The binder covers a patch of an SMI1/KNR4 family protein from an unclassified Butyrivibrio. This surface combines strands bearing methionine, isoleucine and acidic side chains, loops rich in glycine, alanine and proline, and a helical edge lined with tyrosines.

Target sequence: MNVFNLINKKYKEKISLQEPLNCDDTLPKELIAILGHSNGIMEIMIHPKTGEMMEIGWIIYPYDEIKKWSSYYQNKYGLSGVVFSDDGAGNPFYLFDGKVYEYDPIDNESELIADSLEEFFRN

The starting design is a three-helix minibinder of 69 residues: GEESEELRFIRRKKEAARRILREYDDQVEAIEAVEEILEESDFSPEEADQIKRYAYRRIARYFAAKAAQ

Modelled complex:
């Protein structure tokens, strides 16, 4: 299944889509495909009391943020991979060899989260 | 080595969210608890906003996952 469709199905009305971007880059093909539909995918929440729409974090970073954070974590922490999101606290999610990992800078540890980007978003 | 300001802030955000999700089993109550805790804290406005957004994200995902089971 297309990963963009999995994200859209999982989050439905709780996301904000962006203008598509057709990037000419060596990023993983599944990320290039997502960016071709939306250059980043922002998670939103409606405040239950005020009705305000709140942007609460990137499900998928836009292209510029993918490049920025991949470089940042490589340079500062020696992380090898493509950083495409984070947990909202400062623990990035990254792709390496087709698998999804989460890096914990406090413990300097990576954890295998999913065997593919598709699996990462299926549940 | 000495823990950076960045790492300390990551730790504080995670601790705040864990406390809220452990203590509250209702989404509205959890969201209101975040706001009350931050109002009583000594965080700067910028730090409070970041913690708030992270906590909201954790709450939204937790209760969405709970509703889906």

Every structure and binding outcome here comes from computation, and nothing is measured. Each mutant edits the best design so far and is compared with it.

## Mutant 1

Q: Binder Leu7, in helix 1, rests against target Pro105 and Ile106, while binder Arg53, in helix 3, only grazes target Glu55 and Ile56. What's the verdict on Leu7→Val + Arg53→Met?

A: Favourable: predicted binding improves, and both edits carry forward. Val7 keeps the same partners, Met53 settles against target Ile56, and binder Ile10 gains target Pro105. Methionine plausibly suits a hydrophobic neighbour better than arginine does, but neither edit can be credited alone.

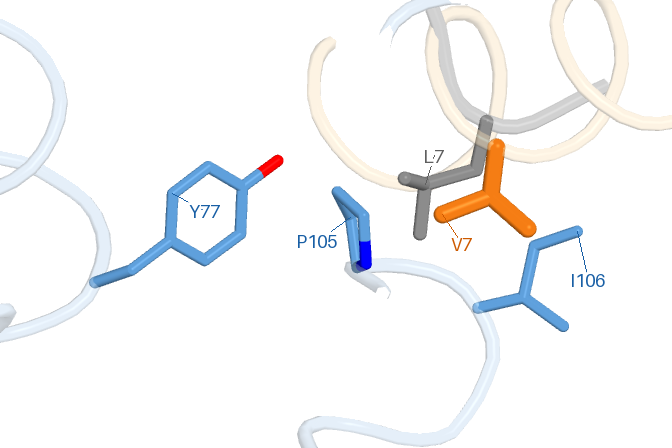
Leu7→Val, with the old side chain in gray, the new one in orange, and target Tyr77, Pro105 and Ile106 in blue. Throughout, dashed lines are the polar contacts of just the one model drawn; the description keeps to bonds found in a majority of the models.

## Mutant 2

Q: Binder Ile31, in helix 2, lies against target Met45, His47 and Pro48. Verdict on Ile31→Leu?

A: Beneficial in the prediction, so Leu31 stays. It touches the same residues, and new contacts appear elsewhere, including binder Glu6 with target Tyr77 and binder Gln27 with target Pro48. Others go, including binder Glu35's hydrogen bond to target His47. Leucine branches farther from the backbone, which may let the helix seat better.

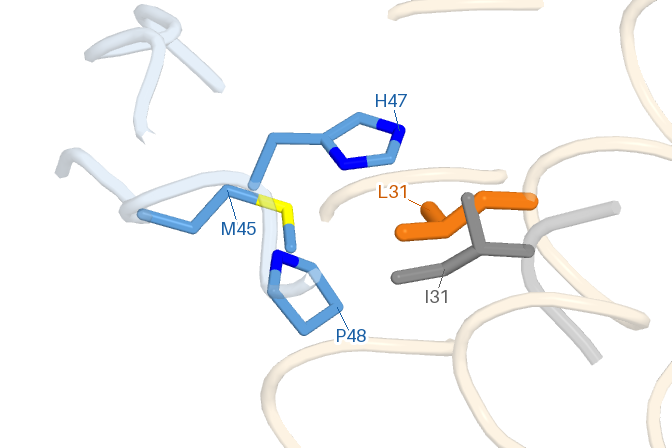
Ile31→Leu beside target Met45, His47 and Pro48.

## Mutant 3

Q: Binder Val28, in helix 2, touches target Pro48 and Lys49, and binder Tyr54, in helix 3, covers target Asp87, Gly88 and Ala89. Give me a call on Val28→Ile + Tyr54→Arg: keep, cut, or indifferent?

A: Cut; predicted binding worsens sharply, and no reliable complex emerges. Crowding at position 28 or the loss of a flat ring against the target loop could be responsible.

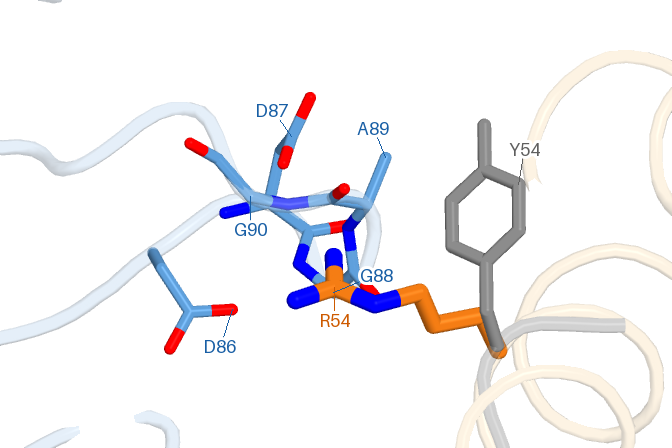
Tyr54→Arg, overlaid on the earlier design's pose, near target Asp87, Gly88 and Ala89.

## Mutant 4

Q: Binder Val28 still meets the target loop at Pro48 and Lys49. What's the verdict on Val28→Leu?

A: Unfavourable, with weaker predicted binding. Leu28 keeps both partners, but binder Gln27 loses target Pro48 and binder Leu31 loses target His47. The longer side chain may hold the loop away from helix 2.

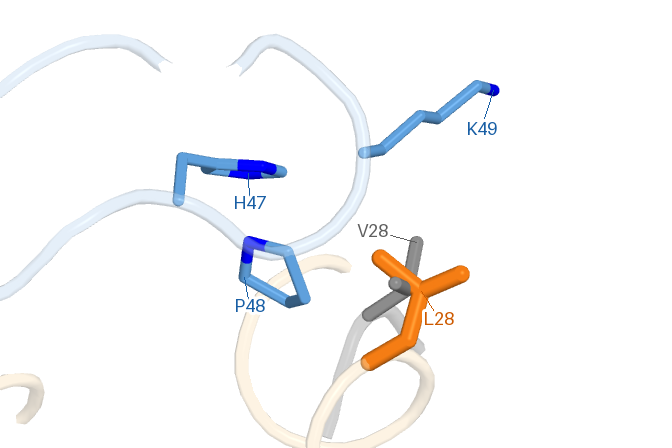
Val28→Leu beside target His47, Pro48 and Lys49.

## Mutant 5

Q: Binder Lys13, in helix 1, leans on target Ala89 and hydrogen-bonds to its backbone. Verdict on Lys13→Leu?

A: Strongly detrimental in the prediction, which cannot place the binder with confidence. Leucine's side chain cannot donate a hydrogen bond, so the loss probably reflects a missing anchor to the loop backbone.

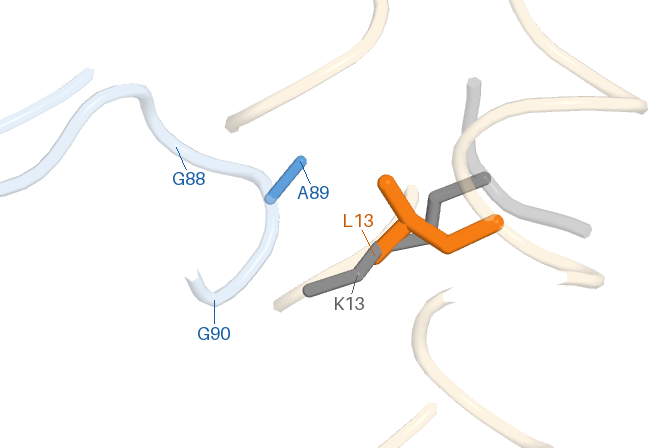
Lys13→Leu near target Gly88, Ala89 and Gly90.

## Mutant 6

Q: Binder Ile10, in helix 1, nestles among target Ala89, Gly90, Pro105 and Ile106, and binder Arg61, in helix 3, forms a salt bridge with target Glu43. Keep, cut, or indifferent on Ile10→Thr + Arg61→Phe?

A: Cut; modelled binding is far worse, with no dependable pose. Threonine offers less hydrophobic surface and phenylalanine cannot form the salt bridge, so either edit could explain it.

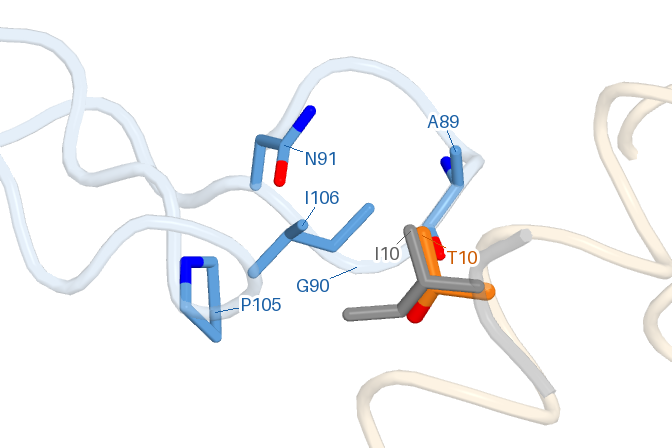
Ile10→Thr, overlaid on the earlier design's pose, among target Ala89, Gly90, Pro105 and Ile106.

## Mutant 7

Q: In binder helix 3, Ile51 has no lasting contact with the target, and Tyr56 touches target Met54. What's the verdict on Ile51→Val + Tyr56→Arg?

A: Favourable: computed binding improves, and both edits carry forward. Val51 stays off the interface, Arg56 still touches target Met54, and binder Leu31 now reaches that methionine too. This added packing may help, though the pair does not show which edit matters.

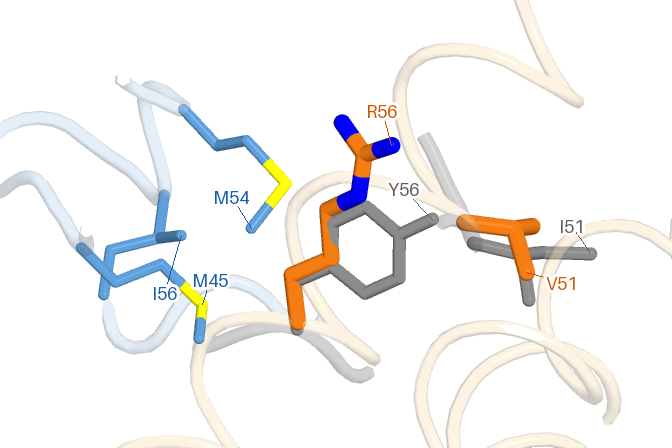
Tyr56→Arg + Ile51→Val, with target Met45, Met54 and Ile56.

## Mutant 8

Q: Binder Leu31 now contacts target Met45, His47, Pro48 and Met54, while binder Tyr54 lies over target Gly88 and Ala89. Verdict on Leu31→Ile + Tyr54→Leu?

A: Detrimental, with a large predicted loss. Ile31 loses target Met45 and His47, although Leu54 keeps its loop partners. Backbone hydrogen bonds also vanish between binder Lys13 and target Ala89 and between binder Arg57 and target Gly57. Undoing mutant 2 probably costs something, and removing the ring may add to it.

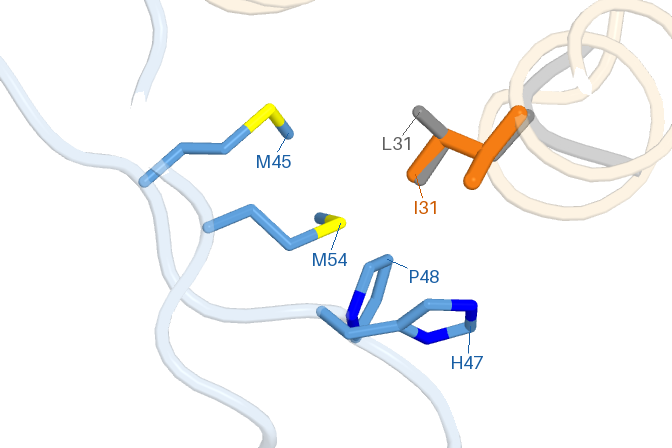
Leu31→Ile beside target Met45, His47, Pro48 and Met54.

## Mutant 9

Q: Binder Glu32, in helix 2, forms a salt bridge with target Lys49. Give me a call on Glu32→Asp: keep, cut, or indifferent?

A: Indifferent; predicted binding is about flat, and Glu32 stays. The shorter aspartate loses the bridge, suggesting that this charge pair contributes little.

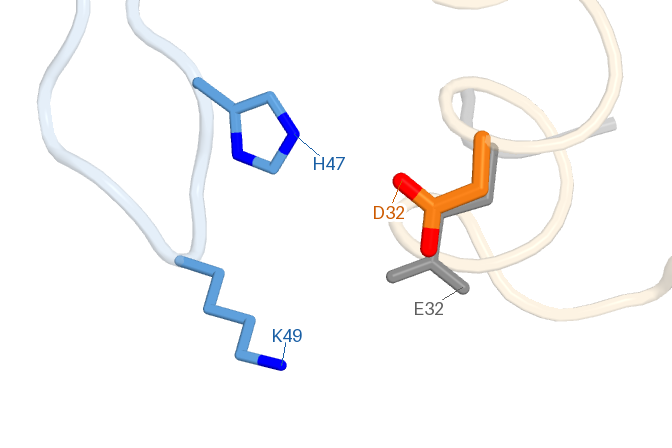
Glu32→Asp near target His47 and Lys49.

## Mutant 10

Q: Binder Ile10 sits between the target loops carrying Ala89 and Pro105, and binder Arg56 touches target Met54. What's the verdict on Ile10→Tyr + Arg56→Lys?

A: Unfavourable, with much weaker predicted binding and no trustworthy placement. Tyrosine may be too bulky for the space between the loops, though an effect of the lysine cannot be excluded.

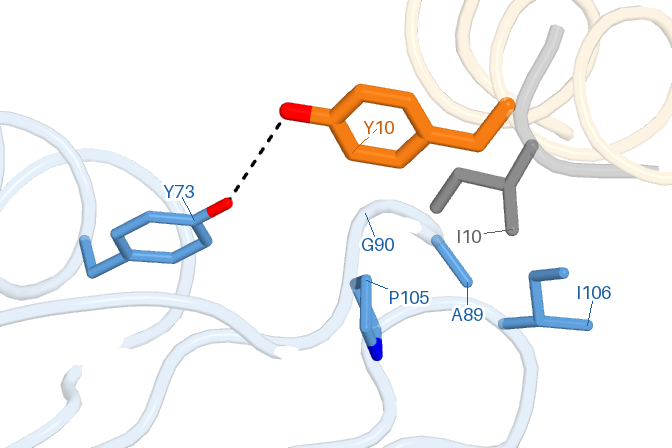
Ile10→Tyr among target Tyr73, Ala89, Gly90, Pro105 and Ile106.

## Mutant 11

Q: Binder Arg56 rests on target Met54. Verdict on Arg56→Tyr?

A: Neutral in the prediction, so Arg56 stays. Tyr56 touches target Met54, while binder Leu31 loses it. Neither the arginine nor that extra contact seems essential to mutant 7's gain. Val51 may contribute, but the contacts do not explain how.

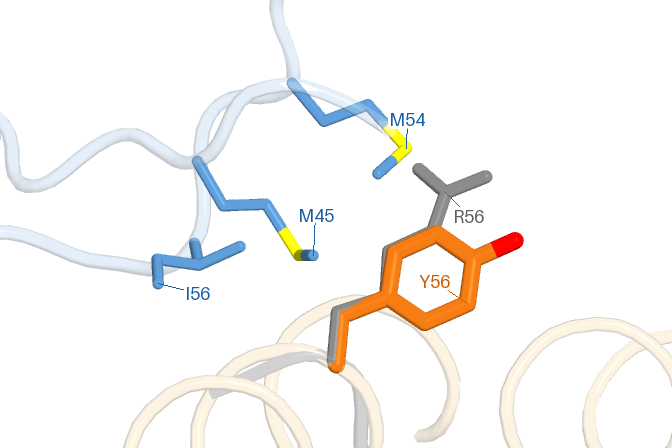
Arg56→Tyr beside target Met45, Met54 and Ile56.

## Mutant 12

Q: Binder Arg57, in helix 3, forms a salt bridge with target Glu43 and hydrogen-bonds to the target backbone at Ile56, Gly57, Trp58, Asp86 and Asp87. Your call on Arg57→Tyr: keep, cut, or indifferent?

A: Cut; expected binding worsens. Tyr57 retains only packing against target Ile56. The likely cause is that tyrosine cannot replace arginine's positive charge and fan of hydrogen-bond donors.

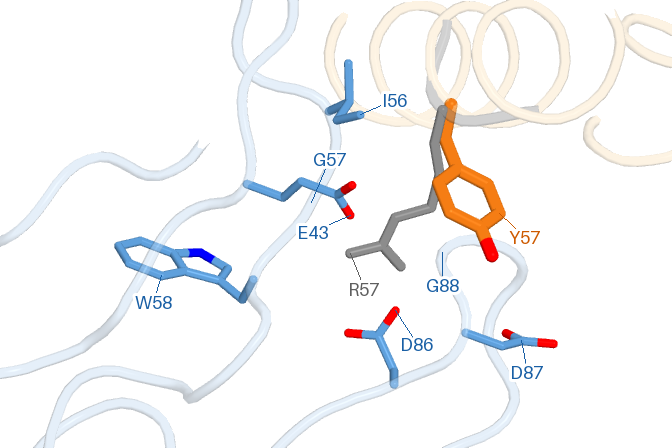
Arg57→Tyr among target Glu43, Ile56, Gly57, Trp58, Asp86 and Asp87.

## Mutant 13

Q: Binder Ser44, in a loop, makes no consistent target contact, and binder Arg56 meets target Met54. What's the verdict on Ser44→Thr + Arg56→Tyr?

A: Neutral. Predicted binding is essentially unchanged, and neither edit is adopted. The contacts shift as in mutant 11, and Thr44 stays off the interface, where it probably matters little.

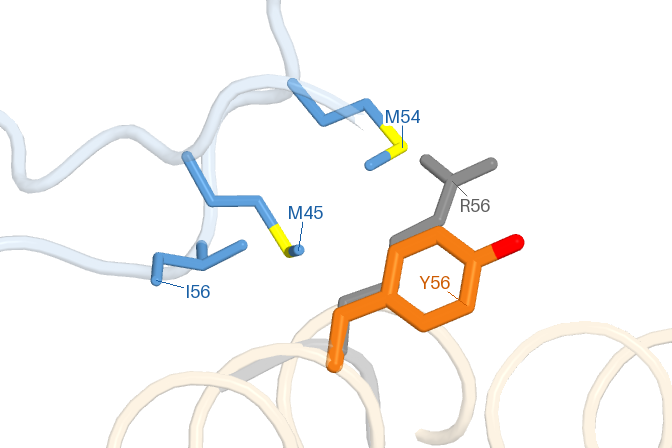
Arg56→Tyr with target Met45, Met54 and Ile56.

## Mutant 14

Q: Binder Gln27, in helix 2, touches target Pro48, and binder Arg56 touches target Met54. Verdict on Gln27→Met + Arg56→Tyr?

A: Neutral as modelled, so the best design so far stands. Both new side chains keep those partners, and binder Leu31 again loses target Met54. A more hydrophobic residue at position 27 apparently adds little.

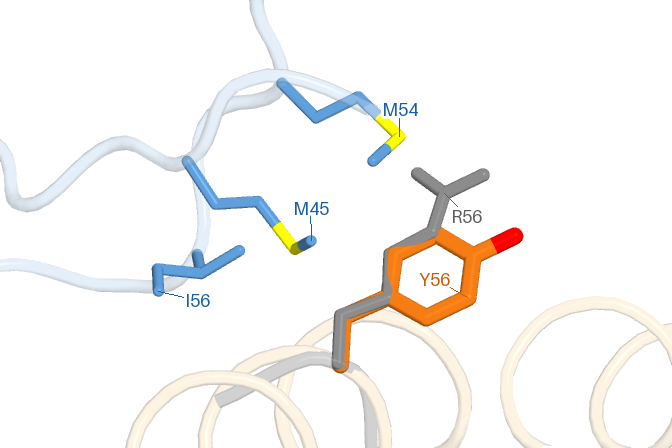
Arg56→Tyr near target Met45, Met54 and Ile56.

## Mutant 15

Q: Binder Val28 sits against target Pro48 and Lys49, and binder Arg61 pairs with target Glu43. Give me a call on Val28→Gln + Arg61→Lys: keep, cut, or indifferent?

A: Cut; predicted binding falls steeply, and the binder's position becomes uncertain. Glutamine may be too long and polar for this spot, or lysine may miss arginine's salt-bridge geometry. The two effects cannot be separated here.

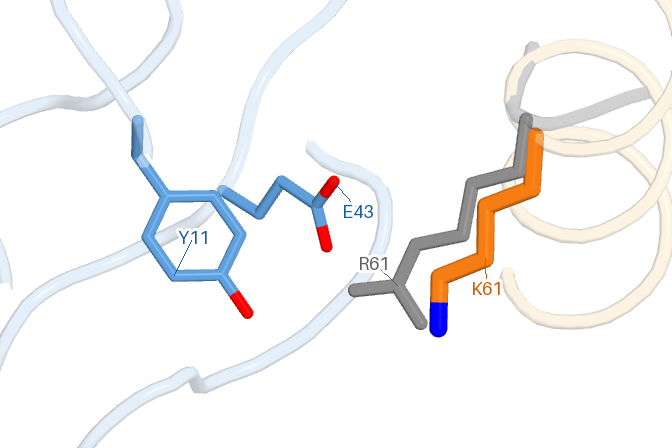
Arg61→Lys, overlaid on the earlier design's pose, near target Tyr11 and Glu43.

## Mutant 16

Q: Binder Glu6, in helix 1, hydrogen-bonds to target Tyr72 and Tyr77 and forms a salt bridge with target Lys76. What's the verdict on Glu6→Phe?

A: Unfavourable, with far weaker computed binding. Phe6 touches target Tyr72, Tyr73 and Pro105, but the polar bonds are gone. Binder Ile10 also loses target Pro105 and Ile106, and binder Lys13 loses its hydrogen bond to target Ala89, suggesting that the ring displaces helix 1.

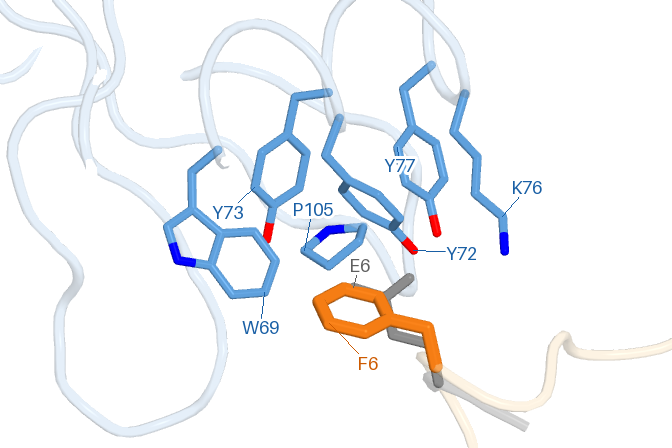
Glu6→Phe among target Tyr72, Tyr73, Lys76, Tyr77 and Pro105.

## Mutant 17

Q: Binder Glu2, in the opening loop, has no stable target contact, and binder Arg56 lies on target Met54. Verdict on Glu2→Asn + Arg56→Tyr?

A: Neutral in the prediction, and neither edit is kept. Asn2 finds no regular partner, which probably explains why the outcome and contacts mirror mutant 11.

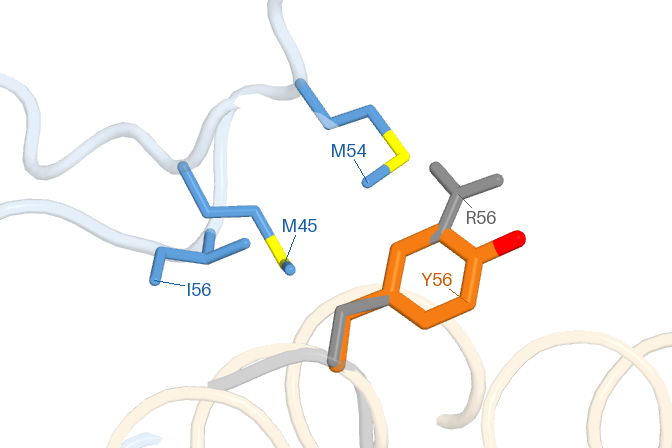
Arg56→Tyr alongside target Met45, Met54 and Ile56.

## What the predictions favour

The overall best is mutant 7, which carries Leu7→Val + Ile31→Leu + Ile51→Val + Arg53→Met + Tyr56→Arg and is predicted to bind far better than the starting design.

Final sequence: GEESEEVRFIRRKKEAARRILREYDDQVEALEAVEEILEESDFSPEEADQVKMYARRRIARYFAAKAAQ

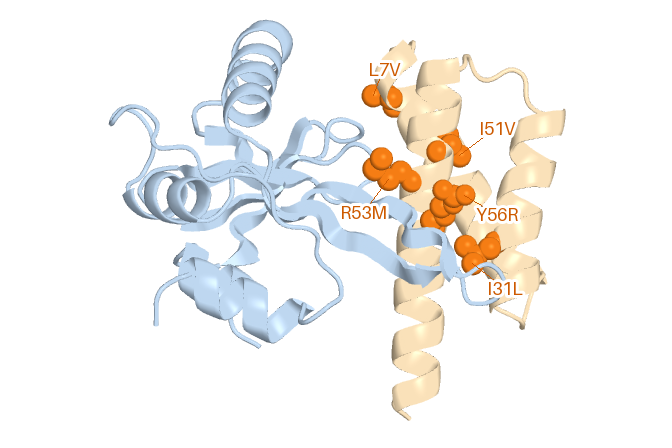
The whole final complex, with the target in pale blue, the binder in pale orange, and side chains that differ from the start as orange spheres.

On binder helix 1, the predictions favour glutamate at position 6 for the target's tyrosines and Lys76, isoleucine at 10 between the target loops, and lysine at 13 to bond with the backbone of target Ala89. On helix 2, they favour a compact valine at 28 against target Pro48 and leucine at 31 against target Met45 and His47.

On helix 3, they favour arginine at 57 for target Glu43 and the nearby backbone. Binder Met53, Tyr54 and Arg61 also appear well suited, although their evidence, like that for binder Val7 and Ile10, comes only from paired edits. Binder positions 2, 27, 32 and 44 tolerate the edits tried, and 56 accepts arginine or tyrosine.

The predictions argue against lengthening the side chain at 28, and against trading the charged anchors at 6, 13 and 57 for hydrophobic or aromatic residues.